Reshaping a nanobody against an archaeal VapC toxin

The target is a VapC family toxin, or possibly one domain of it, from a type II toxin-antitoxin system of a Euryarchaeota archaeon: MPADPATRGLGGEPLEICIGEESQGKPRSRTRGRGLIEVLDTRFFIEHFFSSDPPVREATRNRIQELRRRKEGVVPLIVIAEFTDQACRFAGRREAEAKAEAIVESGLQIRPLDPTMAVAAGCLRCTNRHVPLADCIIATVADSLGGRVVSDDSHFKQLRGIRVSWL

The starting binder is a nanobody, numbered sequentially along its chain rather than by an antibody scheme: EVQLVESGGGQVETGGSLRLSCQASGSTFDEALMAWFRQRPGKEREFVATITGVDGDATYGSSVKGRFTISRDNAKSTVYLQMNSLKPEDTAVYYCYAYYSRKKSWGQGTQVTVSS

Predicted starting complex, target first:
């Protein structure tokens, strides 16, 4: 599996797995802020469901309502898996499953990882070894959509070109 | 870590207005969720208003909605609470609150007294 098929003669040339063909002519300028897609990471849902502080619960509730209304909220599928794991350890399996179902039924867009994004996430991790792979996947989803990650995890600030904000 | 200092409290007549300020010091004000709480005599501390760091979105407790306005000035690291149409029930110590990530900070509070 780790073999490099570059010797295949066809297409196997400079396997540009981590280089990409970006001529960088990316049209997405900073002027696309209006209607910005927001990609919610696991930390958002942990605070949404488990924070005891009313300001935090109000902020997350409002954010979900607005993102749903504007159709600009995205949940990478891996976030549901990570959330369920953390919620299960914190509050038990039944509670975790109920809250994970609430995320699925929230009206936010659930976004699976496709092969192109999977490769991009691996490349991002390869050049950012201290950032967990899950965070690289989340960041890649956000980048592919021209959006921002909603997280308080400092790992996202280590990823060049990734927009991140919190509450 | 954020240190918070409230000001602008005092005594005012029913129907009057006051503007509270909360000056923040520390490194993360622009990203912090800011809020006001109050503690009325004999009651537990209760939520009044909050404003997000990222978008400046405001949310209010039901008892103050329509009368109070929270705002922030990131250049001055200050959050405000404009309190209009004040009632005796608004008499309380008002506390500034900041939250970023897993850390929260409280101010020492400022007294607001609304006389009949």
């Amino acid at each position: 599996m780790p073999a490099d098929p570059a010797t295949r003669g066809l297409g196997g040339e400079p396997l540009e797995i981590c280089i990409g063909e970006e001529s960088q002519g990316k049209p997405r300028s900073r002027t696309r802020g209006r209607g910005l897609i927001e990609v919610l990471d696991t930390r958002f849902f942990i605070e949404h469901f488990f924070s005891s502080d009313p300001p935090v619960r109000e902020a997350t509730r409002n954010r979900i309502q607005e993102l749903r209304r504007r159709k600009e909220g995205v949940v990478p599928l891996i976030v549901i898996a990570e959330f369920t794991d953390q919620a299960c350890r914190f509050a038990g399996r039944r509670e975790a499953e109920a809250k994970a179902e609430a995320i699925v039924e929230s009206g936010l867009q659930i976004r699976p990882l496709d092969p192109t994004m999977a490769v991009a996430a691996g490349c991002l991790r390869c050049t950012n070894r201290h950032v967990p792979l899950a965070d690289c996947i989340i960041a890649t989803v956000a980048d592919s959509l021209g959006g921002r990650v909603v997280s308080d995890d400092s790992h996202f600030k280590q990823l060049r070109g990734i927009r991140v904000s919190w509450l | 870590e954020v240190q918070l200092v409230e000001s602008g409290g005092g005594q005012v007549e029913t129907g009057g207005s006051l503007r509270l300020s909360c000056q923040a010091s520390g490194s993360t004000f622009d990203e912090a969720l800011m809020a006001w709480f109050r503690q009325r005599p004999g009651k537990e501390r209760e939520f009044v208003a909050t404003i997000t760091g990222v978008d400046g979105d405001a949310t209010y407790g039901s008892s103050v909605k329509g009368r109070f306005t929270i705002s922030r000035d990131n250049a001055k690291s200050t959050v405000y609470l404009q309190m209009n149409s004040l009632k005796p029930e608004d008499t309380a110590v008002y506390y500034c609150y900041a939250y970023y990530s897993r850390k929260k900070s409280w101010g020492q509070g400022t007294q607001v007294t609304v006389s009949s």

The site on the target includes a helical stretch where P54, P55, V56 and A59 offer a nonpolar surface, and the end of the chain at W166 and L167. Around these lie acidic E47, D53 and D152 and basic R43, R148 and K157. All structures and binding outcomes here are computed, and none has been tested by experiment. Each candidate is compared with the parent, the best design so far, and swaps always name binder residues.

The first candidate is E31P/S101G. E31 in CDR1 forms a salt bridge with target K157, while S101 in CDR3 grazes target D152 and W166. Does this pair strengthen binding? No, predicted binding gets much weaker. P31 has no lasting contact, and G101 only brushes the target. Binder L33 also loses target V56, and binder F37 and F47 lose target P54. Proline may distort CDR1 and shift the whole fit, though this pair alone cannot establish that.

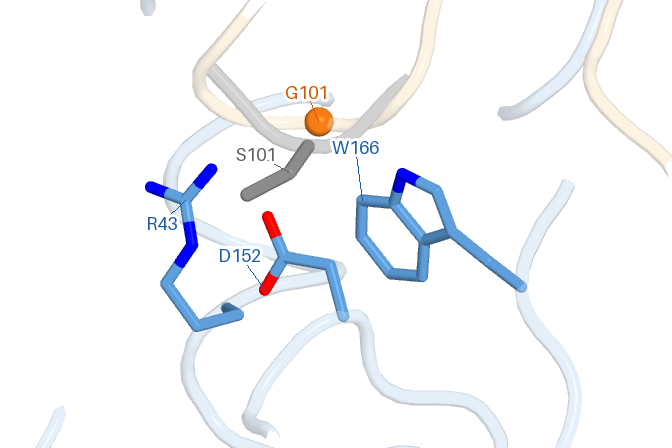
S101G beside target R43, D152 and W166, with the old side chain gray, the new one orange and target residues blue. Here and below, any dashes link polar atoms that lie close in one sampled model; some don't hold up in repeat predictions, and the text doesn't count them.

In E31V/Y99A, position 31 changes along with Y99 of CDR3, which hydrogen-bonds to target E47 and rests against target V56. What is the expected binding outcome? Probably greatly diminished binding. No reliable binding arrangement emerges. Alanine can replace neither the tyrosine's reach nor its hydrogen bond, a plausible cost, but valine may share the blame.

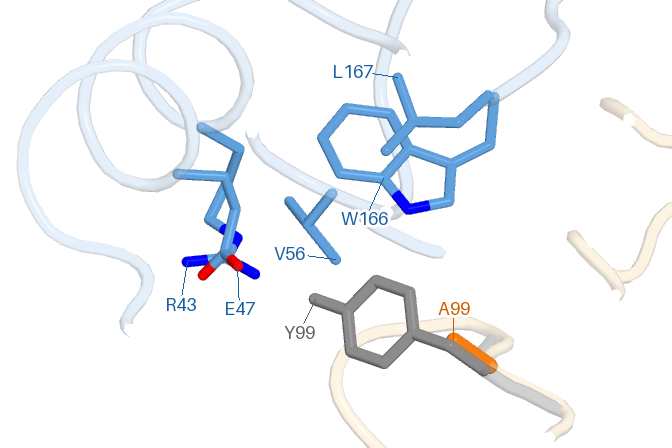
Y99A laid onto the parent's pose, near target R43, E47 and V56.

T50I/G53S alters CDR2, where T50 lies against target P55 and G53 makes a backbone-to-backbone hydrogen bond with target L167. Tighter or looser binding? Far looser, by prediction, with no dependable placement on the target. Both swaps add bulk at close contacts, so either might cause crowding.

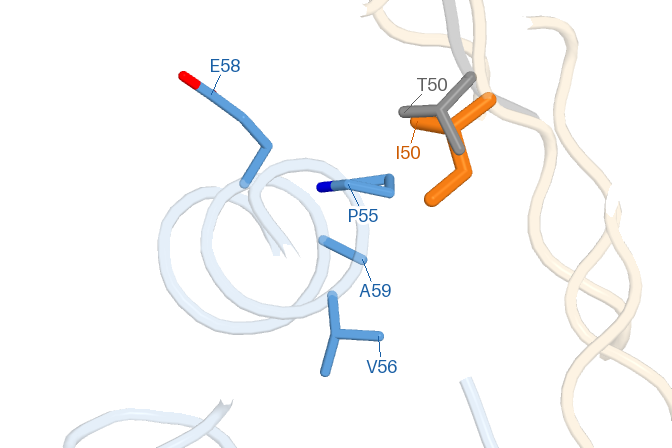
T50I with target P55, V56, E58 and A59.

E31D/S101G shortens the acid that pairs with target K157 and removes the serine side chain near target D152. Would replacing the parent with it improve our hit? No, it is predicted to be a lateral change, so the parent stays. D31 keeps the salt bridge, and binder R102 gains a backbone hydrogen bond to target D152. Since S101G is tolerated here, proline is the likelier culprit in the first candidate.

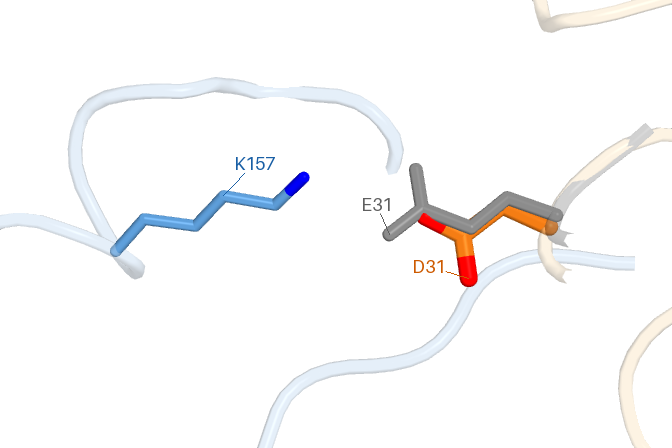
E31D beside target K157.

T52V/T59P replaces CDR2 threonines: T52 touches target L167, and T59 touches target E58 and hydrogen-bonds to target N62. Is stronger or weaker the word for its binding? Much weaker, as modelled, and the complex is too uncertain to read. Both hydroxyls disappear and proline restricts the backbone, any of which could unsettle CDR2.

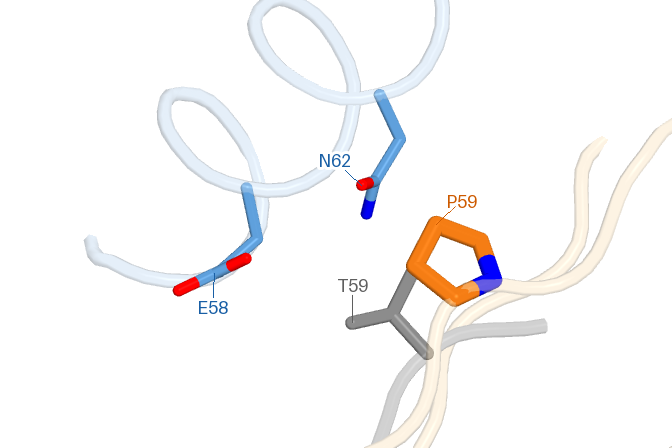
T59P with target E58 and N62.

G53A adds a methyl group to the CDR2 residue whose backbone bonds to target L167. Does binding go up, down or stay flat? Up, in the prediction, and this candidate becomes the parent. The same hydrogen bond remains, so the contacts do not explain the gain. Alanine is less flexible than glycine and may help hold the loop in its binding shape.

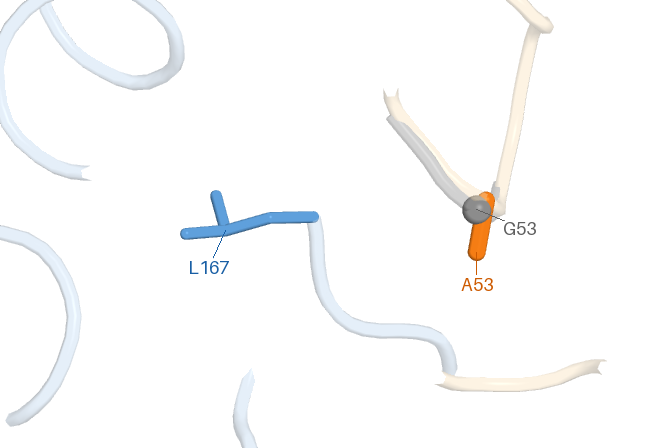
G53A beside target L167.

L33I/T50L changes L33 of CDR1, which covers target P55, V56 and A59, and T50, which also meets P55. Does it strengthen binding? No, computed binding falls sharply, and no convincing complex forms. Both new residues are nonpolar, which suggests that this patch needs a particular shape as well as greasy side chains.

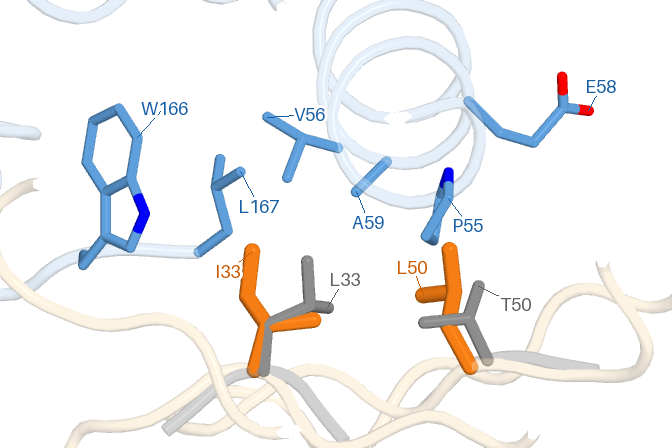
L33I/T50L around target P55, V56, E58 and A59.

L33F/Y97N puts a ring in place of that leucine and shortens Y97 of CDR3, which hydrogen-bonds to target D53 and presses against D53 and P55. What outcome is expected? Probably far poorer binding. The binder finds no trustworthy position. Phenylalanine may be too large, or asparagine too short to do the tyrosine's work.

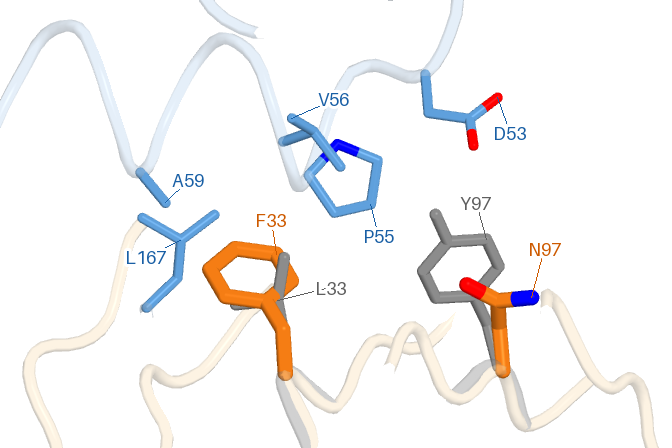
L33F/Y97N laid onto the parent's pose, near target D53, P55, V56 and A59.

G56M adds a long side chain at a CDR2 position with no regular target contact. Tighter or looser? Neither, really, in the model, and the parent is kept. Methionine makes no lasting contact either, so it apparently has nothing to grip.

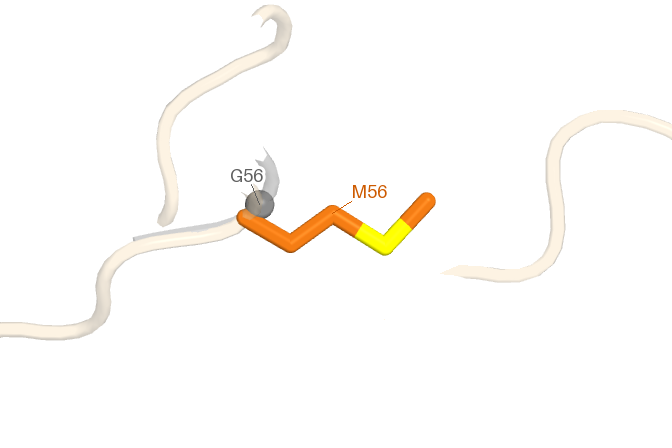
G56M, with no target residue close enough to be drawn.

E31R reverses the charge of the residue paired with target K157. Would it make a better hit than the parent? No, the prediction is a sideways move, and the swap is dropped. R31 now sits near a like charge, while binder S101 settles against target D152. The salt bridge seems dispensable, so its loss alone is unlikely to explain the earlier results with proline and valine.

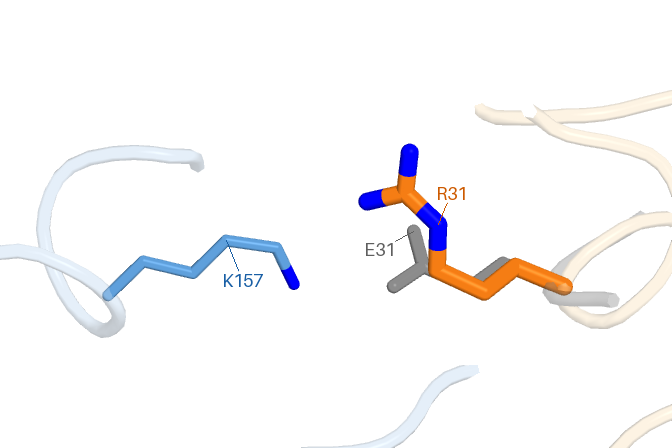
E31R beside target K157.

Y97D puts an acid in place of the tyrosine that meets target D53 and P55. Stronger or weaker? Predicted binding is much weaker, with no reliable pose. This single swap shows that the position matters. Aspartate probably gives up the ring's packing while bringing negative charge toward target D53.

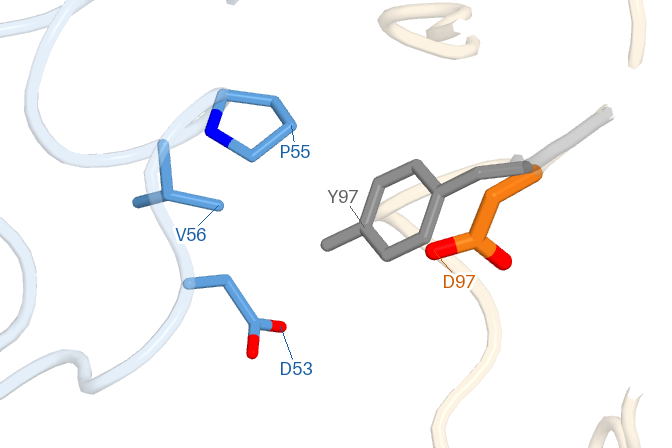
Y97D laid onto the parent's pose, near target D53, P55 and V56.

L33F/S101T enlarges both the leucine over target P55, V56 and A59 and the serine that skims target D152. Up, down or flat? Steeply down, as computed, with no credible docking. Phenylalanine at 33 is common to this setback and an earlier one, which makes it the main suspect, although it is never tested alone.

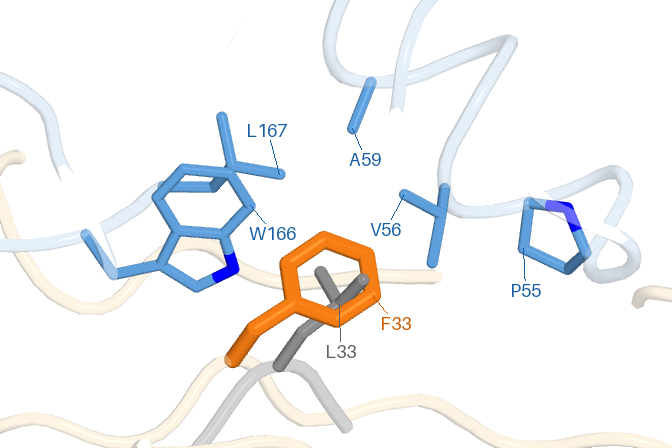
L33F with target P55, V56, A59 and L167.

D55E/Y99R lengthens a CDR2 acid lying near the like charge of target E38 and replaces the tyrosine that meets target E47 and V56. Does it strengthen binding? Yes, predicted binding improves, and both swaps pass into the new parent. E55 remains near E38 but forms salt bridges with target R63 and R70. R99 keeps the V56 contact and pairs with target E47 and D53, despite the nearby positive charge of target R43.

Elsewhere, binder T52 takes over target A59 from binder L33, and binder K104 loses its salt bridge to target D53. Long side chains reaching opposite charges probably explain the gain, but neither swap can claim it alone.

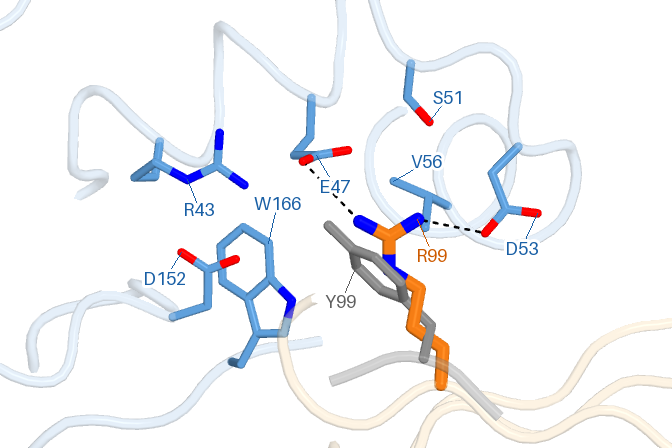
Y99R among target R43, E47, D53 and V56.

S101G/R102Y removes the lightly touching serine and changes R102 of CDR3, which lies against target R43 and now forms a salt bridge with target D152. What is the expected outcome? Probably diminished binding. Y102 hydrogen-bonds to R43 and still rests on it, and binder L33 regains target A59, but the D152 bridge is gone. That loss may outweigh the relief of repulsion from R43, given that S101G was tolerated in an earlier pairing.

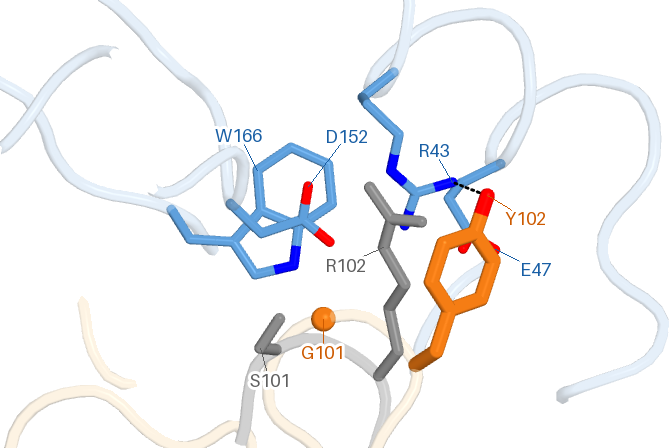
S101G/R102Y with target R43, E47, D152 and W166.

Y100S removes a CDR3 ring that, in this parent, only grazes target K157. Tighter or looser? About the same, by prediction, so the parent stands. S100 has no persistent contact, which suggests that the ring contributes little here.

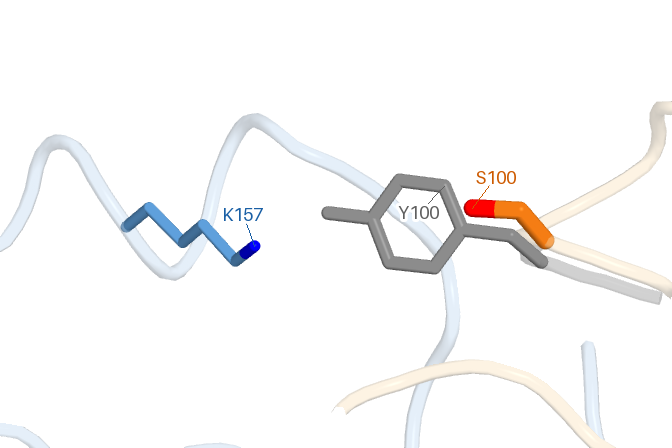
Y100S near target K157.

A35Y/T50I enlarges A35 in CDR1 and T50 in CDR2, both of which touch target P55. Would it improve on the parent? No, it is a large predicted setback, with no well-defined complex. There is probably little spare room around P55. Every candidate with a larger residue at 50 fares badly, though always alongside another swap.

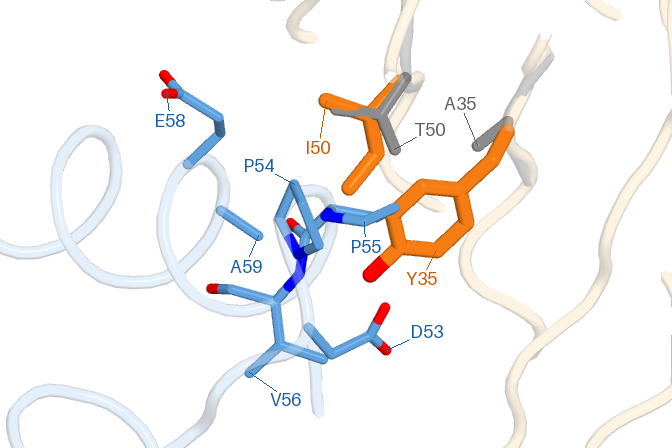
A35Y/T50I laid onto the parent's pose, around target P54, P55 and V56.

D57E/Y97G lengthens a CDR2 acid that hydrogen-bonds to target N62 and removes the tyrosine side chain from target D53 and P55. Stronger or weaker? Far weaker in the model, which cannot place the binder with confidence. Losing the ring fits the other results at 97, while the effect of D57E remains unknown.

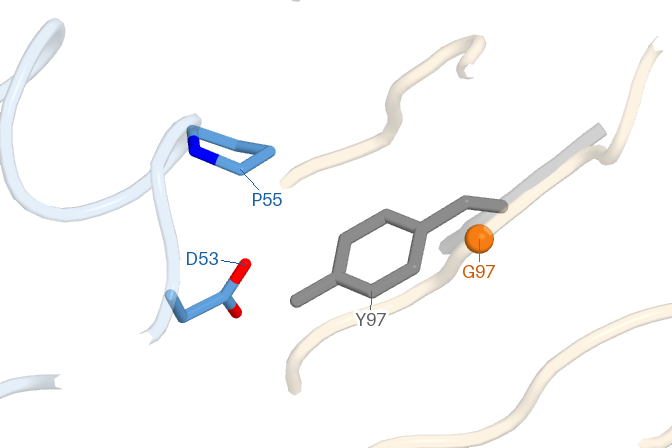
Y97G with target D53 and P55.

A32S/S101R changes a CDR1 alanine with no regular target contact and the serine that brushes target D152 and W166. Up, down or flat? Predicted binding goes up, and both swaps are kept. S32 still has no steady partner. R101 lies against target D152 and K157, despite sharing the lysine's charge, and binder R102 now packs against D152 too. Arginine's reach is the more visible explanation, although an indirect effect of S32 cannot be excluded.

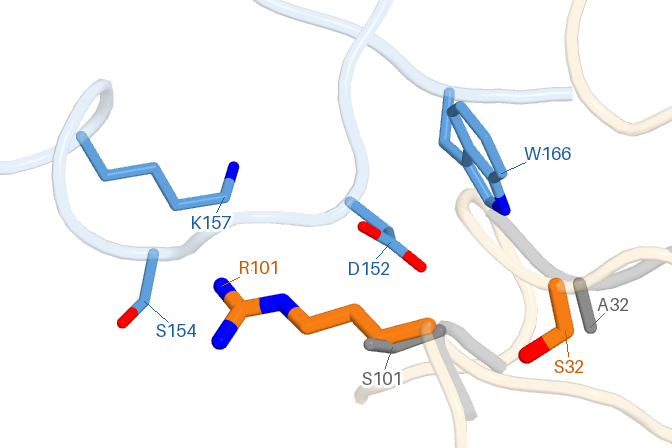
A32S/S101R with target D152, S154, K157 and W166.

The best design overall carries A32S/G53A/D55E/Y99R/S101R and is predicted to bind far better than the start, with a confidently modelled interface: EVQLVESGGGQVETGGSLRLSCQASGSTFDESLMAWFRQRPGKEREFVATITAVEGDATYGSSVKGRFTISRDNAKSTVYLQMNSLKPEDTAVYYCYARYRRKKSWGQGTQVTVSS

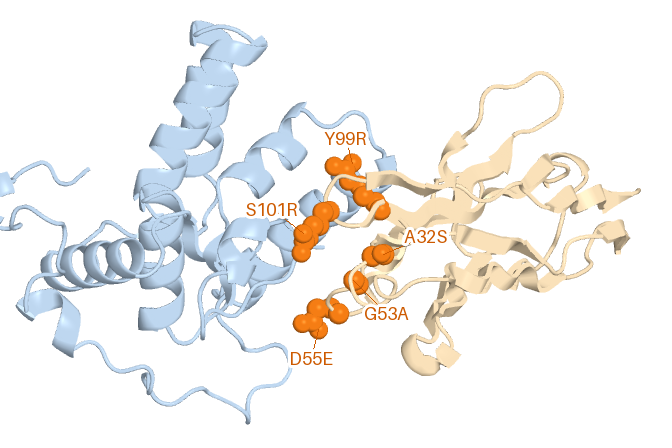
The whole final complex, with the target pale blue, the binder pale orange and side chains that differ from the start as orange spheres.

The predictions favor preserving the close fit around target P55, supplied by binder L33, A35, F37, F47, T50 and Y97. The evidence is most direct for tyrosine at 97, which combines packing with a hydrogen bond to target D53. In CDR2 they favor alanine over glycine at 53, keeping the backbone bond to target L167, with binder T52 and V54 packed alongside.

Around that core they favor long, charged side chains: arginine at binder 99 for target E47 and D53, and arginines at 101 and 102 beside target D152. Glutamate at binder 55 faces target arginines, R34 and R148 in the final model, though its partners vary. Binder positions 56 and 100 appear tolerant, and 31 accepts either charge. The predictions argue against extra bulk or altered branching around target P55, small or acidic residues at binder 97, and, less certainly, prolines at 31 or 59 and the loss of a long side chain at 99 or the positive charge at 102.